Our target was a plasmid stabilization protein from Cytophagales. The site in question combined its N-terminal strand with neighbouring helices and loops.

The target sequence: MRVIYTDQSIDSLEEALEFVVEKQKLSPEQASSLKSSLLDRADSLVINPLKGQQEEYLKDLKEGHRRIIEGHFKIIYKIENEAVYITDFFNSRQSPAKMKG

The starting binder, a nanobody: EVQLLESGGGEVQPGGSLRLSCAASGFTFSNHFLSWYRQAPGKQREWVSTILRAGSTEYAESVKGRFTISRDNAKNTLYLQMSSLRAEDTAVYYCATLDLSRLTLYDKEPFVYWGQGTLVTVKP

Predicted complex (target, then binder):
Amino acid sequence: MRVIYTDQSIDSLEEALEFVVEKQKLSPEQASSLKSSLLDRADSLVINPLKGQQEEYLKDLKEGHRRIIEGHFKIIYKIENEAVYITDFFNSRQSPAKMKG
Amino acid sequence: EVQLLESGGGEVQPGGSLRLSCAASGFTFSNHFLSWYRQAPGKQREWVSTILRAGSTEYAESVKGRFTISRDNAKNTLYLQMSSLRAEDTAVYYCATLDLSRLTLYDKEPFVYWGQGTLVTVKP
């Protein structure tokens, strides 16, 4: 199944990577490795798009948002028109109210 | 030309072990997801395991704890170490690869290549 990254998800990923460098003091090399791992995990949804659990915090949107886990991140996605849409890279250290669908 | 060649299949007793290999050529091996699938007689082909480009692994529940997927990027070879084999593991095992690296960063369409398969028979 096709995997599409929304502009929102890419912006969220960039913000999250800035946070880990600035506040958690990861080196640029560690941040690059984290980015690669997150994108690798999200890309794997082409194989099994239904492997993620439904995301309870976003259930009121009624769009069928799912999540998969990589380290301290939730990768938020939905399935629409026979494609996977990545909507957020959510750092679990943030308030759930910042999670995007 | 992408080529995938499985080997290592055979007959084994219940509880036994086998190691499958998949020799790959015709693509940049390290840029691909690599997977094992299997098809038992009269059944649909089912996903068994995947190893991602960065080395993370995923397993079907039916094989978790018994099978180990690995890759050797220097030898362009994918492996499946199978242990605690059961009769229901009898199937033709297929190597498969997916290339996601070049469509766009934001729009990934999977492109899947298949091997010819190797037979694993677990005696009753």
């Amino acid at each position: 199944m096709r995997v599409i990254y929304t502009d929102q998800s890419i912006d969220s990923l960039e913000e999250a990577l800035e946070f880990v460098v600035e506040k958690q003091k990861l080196s640029p090399e560690q941040a690059s490795s984290l980015k690669s791992s997150l994108l690798d995990r999200a890309d794997s949804l082409v194989i099994n798009p239904l492997k993620g659990q439904q995301e309870e915090y976003l259930k009121d949107l009624k769009e069928g948002h799912r999540r998969i886990i990589e380290g301290h991140f939730k990768i938020i996605y939905k399935i629409e028109n026979e494609a996977v849409y990545i909507t957020d890279f959510f750092n679990s250290r943030q308030s759930p109210a910042k999670m995007k669908g | 030309e992408v080529q995938l060649l499985e080997s290592g299949g055979g007959e084994v007793q219940p509880g036994g072990s086998l190691r499958l290999s998949c020799a790959a050529s015709g693509f940049t091996f390290s840029n691909h997801f690599l997977s094992w699938y299997r098809q038992a007689p009269g059944k649909q082909r089912e996903w068994v395991s995947t190893i991602l480009r960065a080395g993370s692994t995923e397993y079907a529940e039916s094989v978790k704890g018994r099978f180990t997927i690995s890759r050797d990027n220097a030898k362009n070879t994918l492996y499946l170490q199978m242990s605690s084999l059961r009769a229901e593991d009898t199937a033709v095992y297929y190597c498969a690869t997916l290339d996601l690296s070049r469509l766009t960063l934001y729009d990934k369409e999977p492109f899947v290549y298949w091997g010819q398969g190797t037979l694993v028979t677990v005696k009753p």

Numbering runs sequentially along each chain, not by an antibody scheme. The nanobody's CDR1 and CDR2 lay against the target helix carrying D40, D43, S44 and I47, while CDR3 reached along the strand around V3. Every structure and binding effect here came from computation, with no measurement behind it. Each design was built on, and compared with, the best one so far, which I'll call the template.

## Design 1

We began with F33K+E58Y+L105Y. The binder's F33 rested on target D40, D43, S44 and I47, E58 formed salt bridges with R41 and K51, and L105 grazed Y5 and L39. Predicted binding was far weaker, and no reliable pose emerged. Losing the aromatic packing or the salt bridges could each have been responsible.

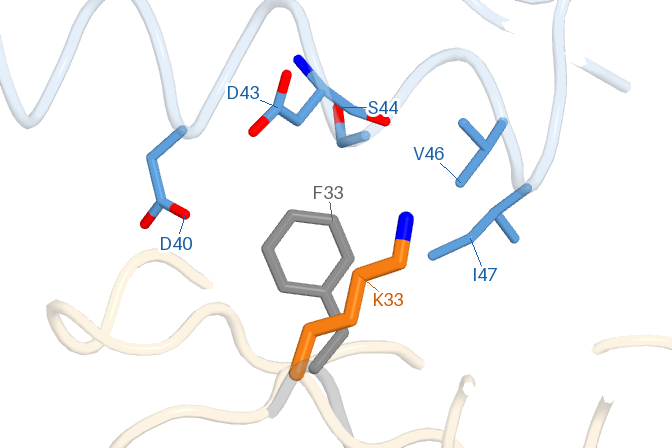
F33K laid onto the template's pose, with the old side chain gray, the new one orange, and target D40, D43, S44, V46 and I47 blue. In every panel, a dashed line is a polar contact in that particular model; the text follows the consensus of the predictions, so the two can differ.

## Design 2

Next came R53N+D107E+P110L. Binder R53 paired with target D40 and D43, D107 paired with R2, and P110 sat against M1 and V46. The design ranked about the same, so the template stayed. N53 only brushed D40, but E107 kept the R2 bridge and reached I4, while L110 made a backbone hydrogen bond with M1. Gains and losses may have cancelled.

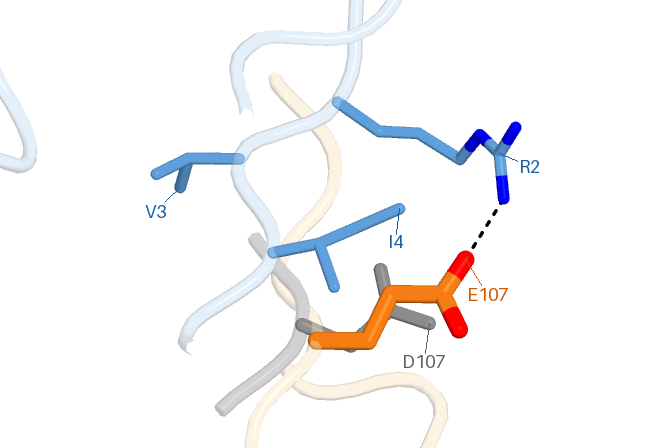
D107E beside target R2, V3 and I4.

## Design 3

In L52I+L105I+K108R, the old L52 lay on target D40, R41 and S44, and L105 skimmed Y5 and L39. K108 touched Y5, paired with D43 and hydrogen-bonded to V3's backbone. This was a much poorer predicted binder, with no dependable pose. All three substitutions preserved charge, so side-chain shape may have been the problem.

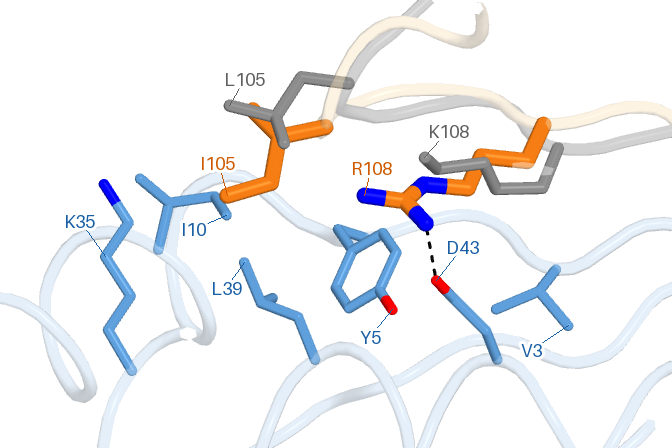
K108R and L105I near target V3, Y5, L39 and D43.

## Design 4

A54L+L98H+K108L changed binder A54, whose contact was a backbone hydrogen bond to target D40, along with L98 on I47 and K108 at V3, Y5 and D43. Together they were predicted to strengthen binding greatly, and this became the template.

L54 kept its hydrogen bond and added packing on S36 and D40, while H98 stayed on I47. L108 retained the backbone bond and nestled against V3, D43 and V46, as binder R102 took over the salt bridge to D43. The extra packing probably helped, though no substitution was tested alone.

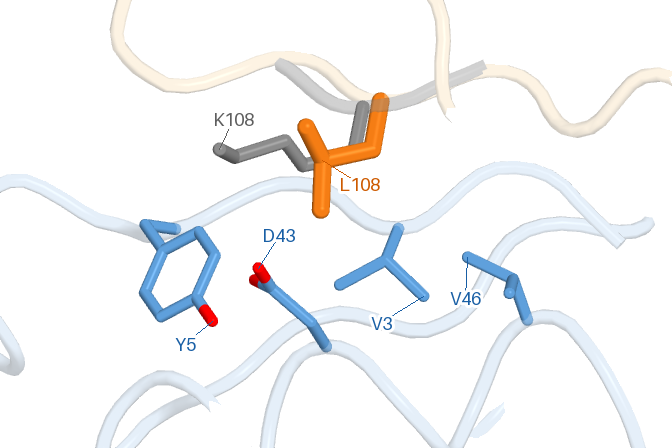
K108L among target V3, Y5, D43 and V46.

## Design 5

On that template came S56G+T104G+D107V. Binder S56 lightly touched target R41 and E70, T104 had no lasting contact, and D107 paired with R2. Predicted binding was essentially unchanged, and nothing was carried forward. V107 leaned on R2 and I4, while binder E109 picked up a salt bridge to R2, perhaps covering for the lost aspartate.

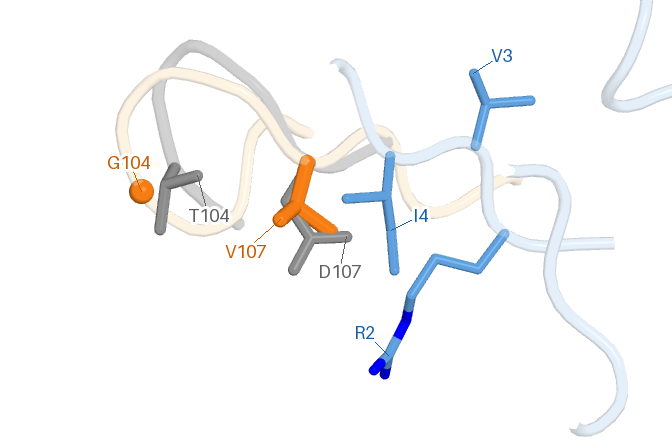
D107V and T104G with target R2, V3 and I4.

## Design 6

L54A+H98Y+D107E altered the binder residues touching target S36 and D40, I47, and R2, respectively. It ranked worse than the template. Y98 still met I47 and E107 still bridged to R2, but A54 kept only its backbone bond, and binder L100 and L108 lost some packing. That suggested a role for leucine at 54, without isolating it.

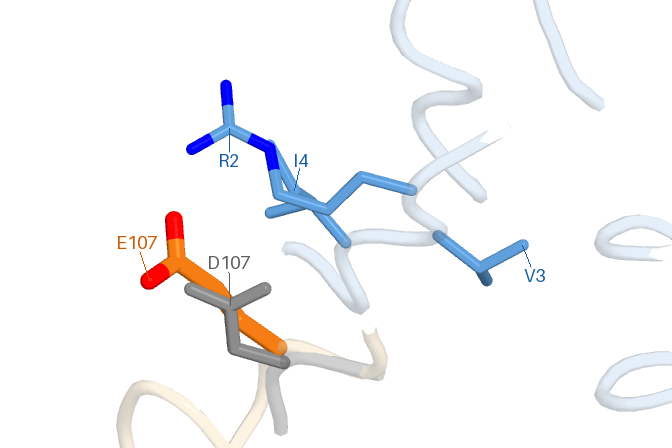
D107E next to target R2, V3 and I4.

## Design 7

Then came F33R+Y106V+L108Y. Binder F33 covered the target helix, Y106 lay on Y5 and I10 with a backbone bond to Y5, and L108 sat among V3, D43 and V46. The combination was predicted to impair binding severely, and the nanobody could not be placed with confidence. Lost aromatic packing or crowding at 108 seemed plausible causes.

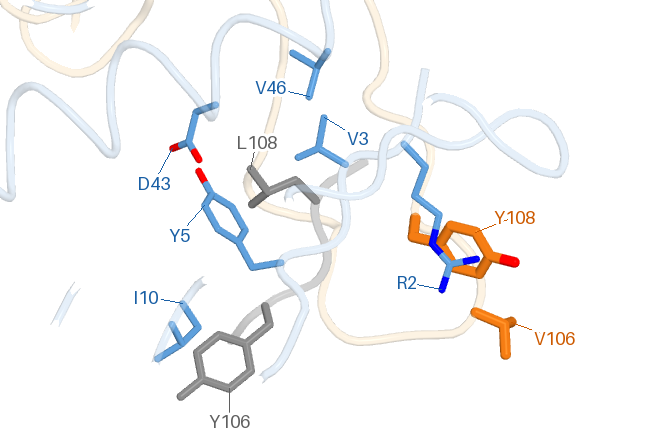
L108Y and Y106V laid onto the template's pose, near target V3, Y5, I10, D43 and V46.

## Design 8

F33I+L108I+P110L revisited binder F33 on the helix, L108 between strand and helix, and P110 on target M1 and V46. Predicted binding was weaker. I33 reached only S44 and I47, I108 kept its backbone bond but packed only against D43, and L110 lay on V46 and I47. Hydrophobicity alone apparently could not replace the shapes of phenylalanine and leucine.

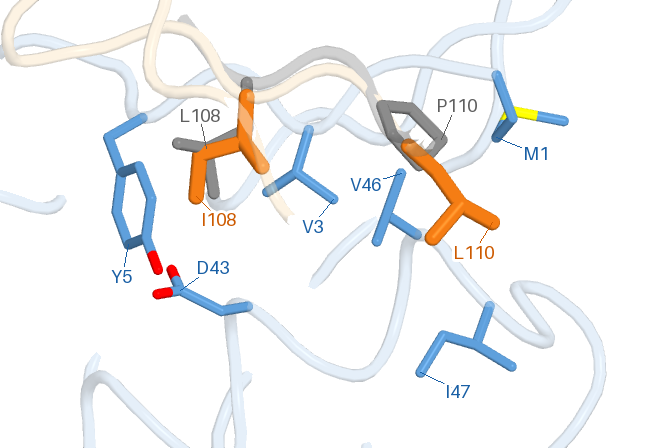
L108I and P110L with target M1, V3, D43, V46 and I47.

## Design 9

With F33S+D107Y+L108F, the substitutions fell on binder F33 over the helix, D107 at target R2, and L108 beside V3, D43 and V46. The design ranked far worse and gave no trustworthy pose. Serine offers little packing surface, and phenylalanine may have been too bulky at 108.

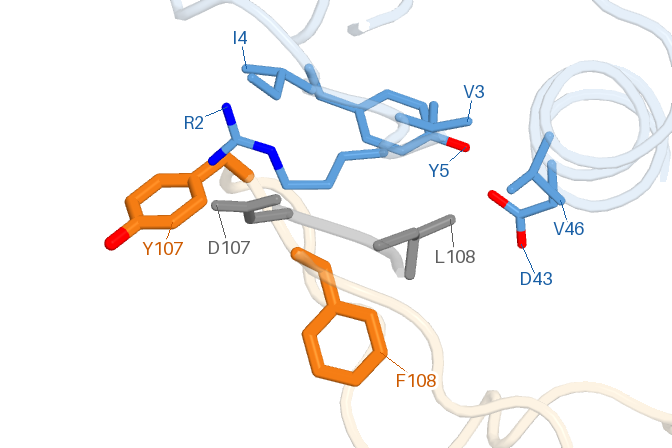
L108F and D107Y near target R2, V3, I4, D43 and V46.

## Design 10

The next set was L52I+E58R+L103E. Binder L52 lay on target D40, R41 and S44, E58 bridged to R41 and K51, and L103 scarcely reached R2. Predicted binding was much weaker, with the pose unresolved. Arginine at 58 would face two positive residues, making repulsion a reasonable guess, although L52I was also shared with design 3.

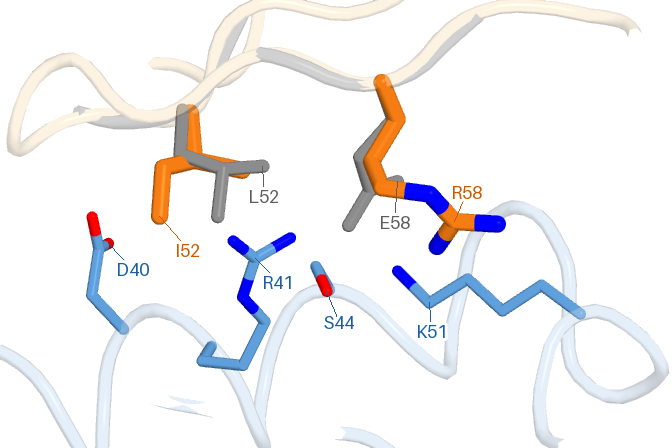
E58R and L52I laid onto the template's pose, by target D40, R41, S44 and K51.

## Design 11

S56G+T104S+Y106R involved binder S56, at the fringe of target R41 and E70, T104, which had no regular partner, and Y106, on Y5 and I10. This was a better predicted binder and became the template.

R106 preserved the packing and the backbone bond to Y5, and added a salt bridge to target D7. Arginine's long stem can pack while its tip pairs with an acid. That was the likeliest source of the gain, since G56 and S104 made little or no contact, but their effects were not separated.

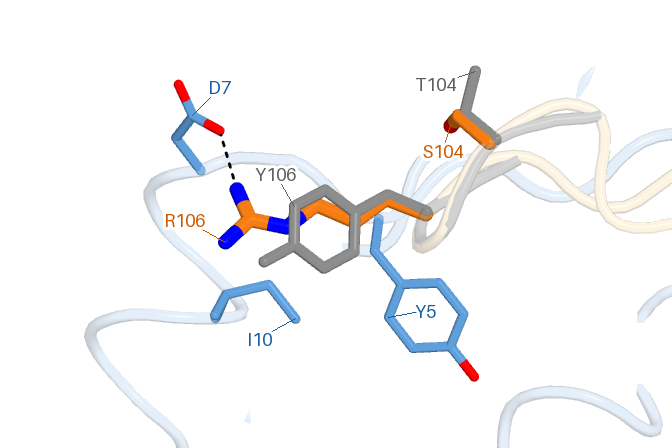
Y106R and T104S with target Y5, D7 and I10.

## Design 12

In N31E+L105P+P110L, only binder P110 had been in steady contact, with target M1 and V46. The set was predicted to weaken binding. E31 and P105 remained unengaged, and L110 touched V46 and I47. Apart from the loss of M1, the contacts offered little explanation.

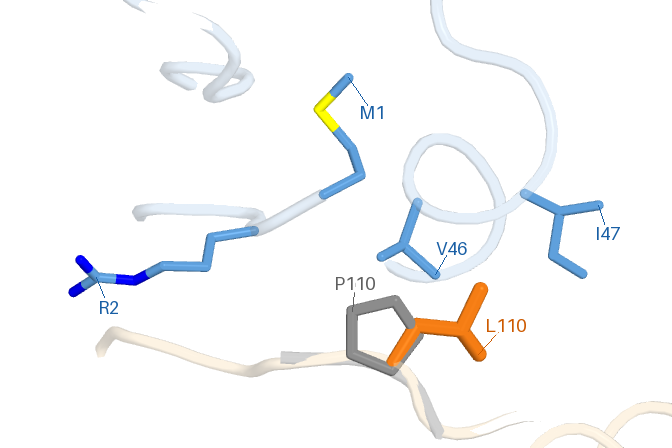
P110L beside target M1, R2, V46 and I47.

## Design 13

D107V+P110L+V112T replaced binder D107 at target R2, P110 at M1 and V46, and V112, which lacked a stable contact. The ranking hardly moved, and the template stayed. V107 touched I4, L110 bonded to M1's backbone, and binder E109 paired with R2. Those gains may have been offset as binder R102 and L108 let go of D43.

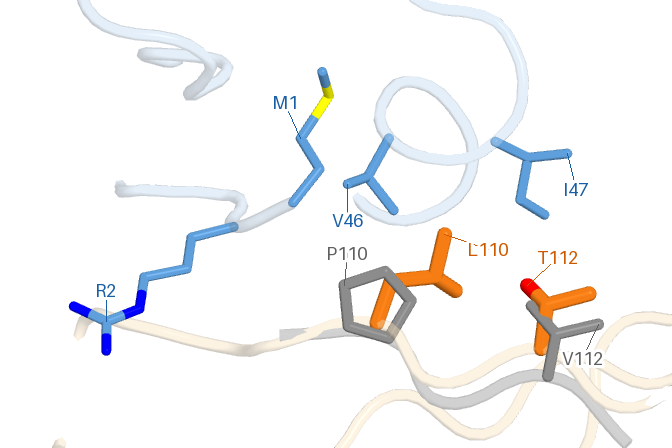
P110L and V112T with target M1, R2, V46 and I47.

## Design 14

L105P+D107V+P110L again changed the binder's partners for target R2, M1 and V46, this time with the unengaged L105. Predicted binding was about level, so the template was retained. Once more, contacts with I4, M1's backbone and R2 appeared while contacts with D43 went. Comparison with design 12 suggested that either N31E had hurt there or D107V compensated here.

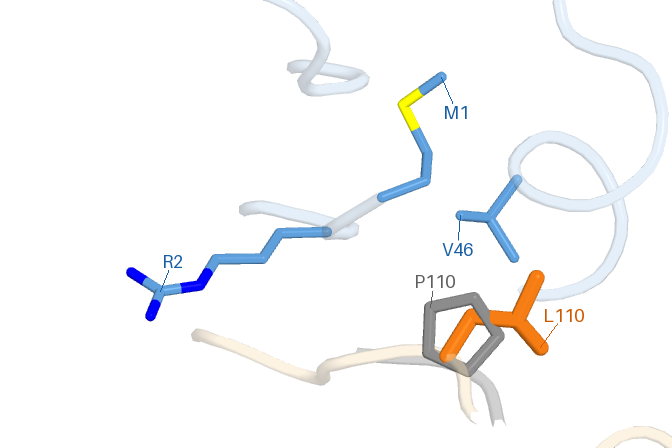
P110L near target M1, R2 and V46.

## Design 15

We moved on to L52R+R102G+L108W. Binder L52 rested on target D40, R41 and S44, R102 bridged to D43, and L108 touched V3 and D43. The result ranked far worse, without a credible pose. Larger side chains may not have fitted at 52 and 108, and glycine could not supply the salt bridge.

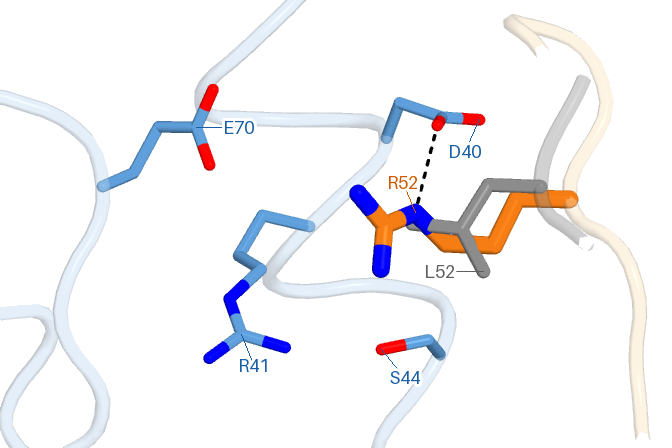
L52R with target D40, R41, S44 and E70.

## Design 16

R53K+G56E+L108W changed binder R53, paired with target D40 and D43, G56, just within reach of R41, and L108, on V3 and D43. It was a far poorer predicted binder, and its placement was uncertain. Every aromatic at 108 had accompanied such a result, which suggested limited room, though always alongside other substitutions.

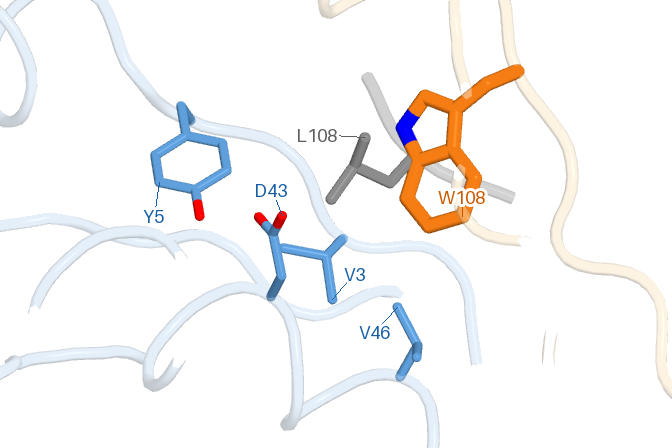
L108W laid onto the template's pose, among target V3, Y5, D43 and V46.

## Design 17

In S35R+L52K+P110E, binder S35 had grazed target I47, L52 had lain on the helix, and P110 had met M1 and V46. These were predicted to impair binding greatly, and no convincing pose was found. Charges are costly to bury, which may explain trouble at these largely nonpolar contacts.

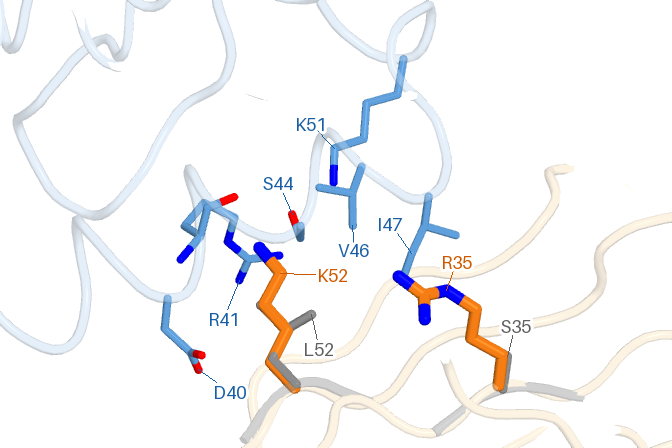
L52K and S35R laid onto the template's pose, near target D40, R41, S44 and I47.

## Design 18

H98P+R106Y+L108K altered binder H98 on target I47, R106 at Y5, D7 and I10, and L108 on V3 and D43. Predicted binding was far weaker. P98 still touched I47, but Y106 disengaged, and K108 moved to target E82 and M1's backbone. Both Y106 and K108 had fitted in the starting nanobody, so proline may have redirected CDR3.

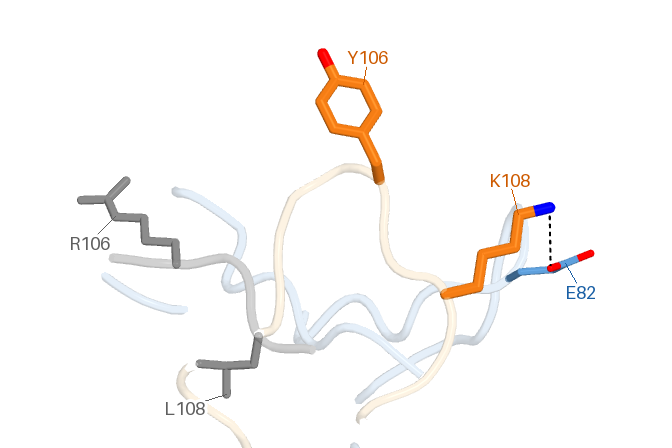
L108K and R106Y with target E82, the old binder laid onto the new pose.

## What the predictions favored

The best overall was design 11, carrying A54L+S56G+L98H+T104S+Y106R+K108L. It ranked far better than the start, though its predicted interface was only moderately confident.

Its sequence: EVQLLESGGGEVQPGGSLRLSCAASGFTFSNHFLSWYRQAPGKQREWVSTILRLGGTEYAESVKGRFTISRDNAKNTLYLQMSSLRAEDTAVYYCATHDLSRLSLRDLEPFVYWGQGTLVTVKP

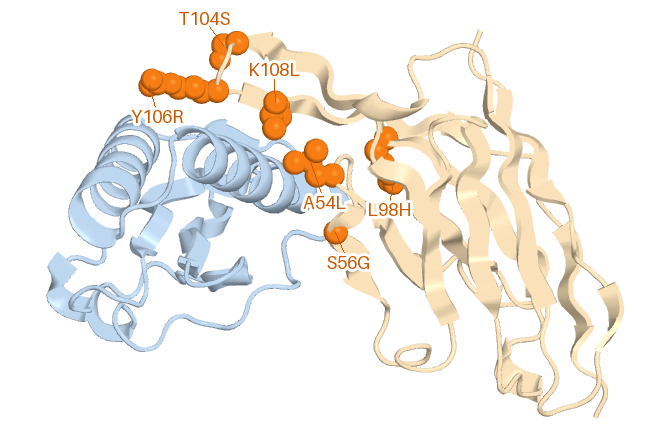
The final complex, with the target pale blue, the binder pale orange and side chains that differ from the start as orange spheres.

Against the target helix, the predictions favored an aromatic F33 and leucines at binder positions 52 and 54, with H98 on target I47. Complementary charges surrounded that packing: binder R53 and R102 faced the acidic D40 and D43 patch, while E58 faced R41 and K51.

Along the strand, they favored backbone hydrogen bonds from binder positions 106 and 108 to target Y5 and V3, with arginine at 106 reaching D7 and leucine at 108 fitting between strand and helix. Position 107 was more forgiving, accepting valine when binder E109 paired with target R2, and leucine at 110 brought no net gain.

The things to avoid, all inferred from combined substitutions, were replacing the binder's F33, L52 or E58, putting an aromatic ring at 108, and introducing proline at 98.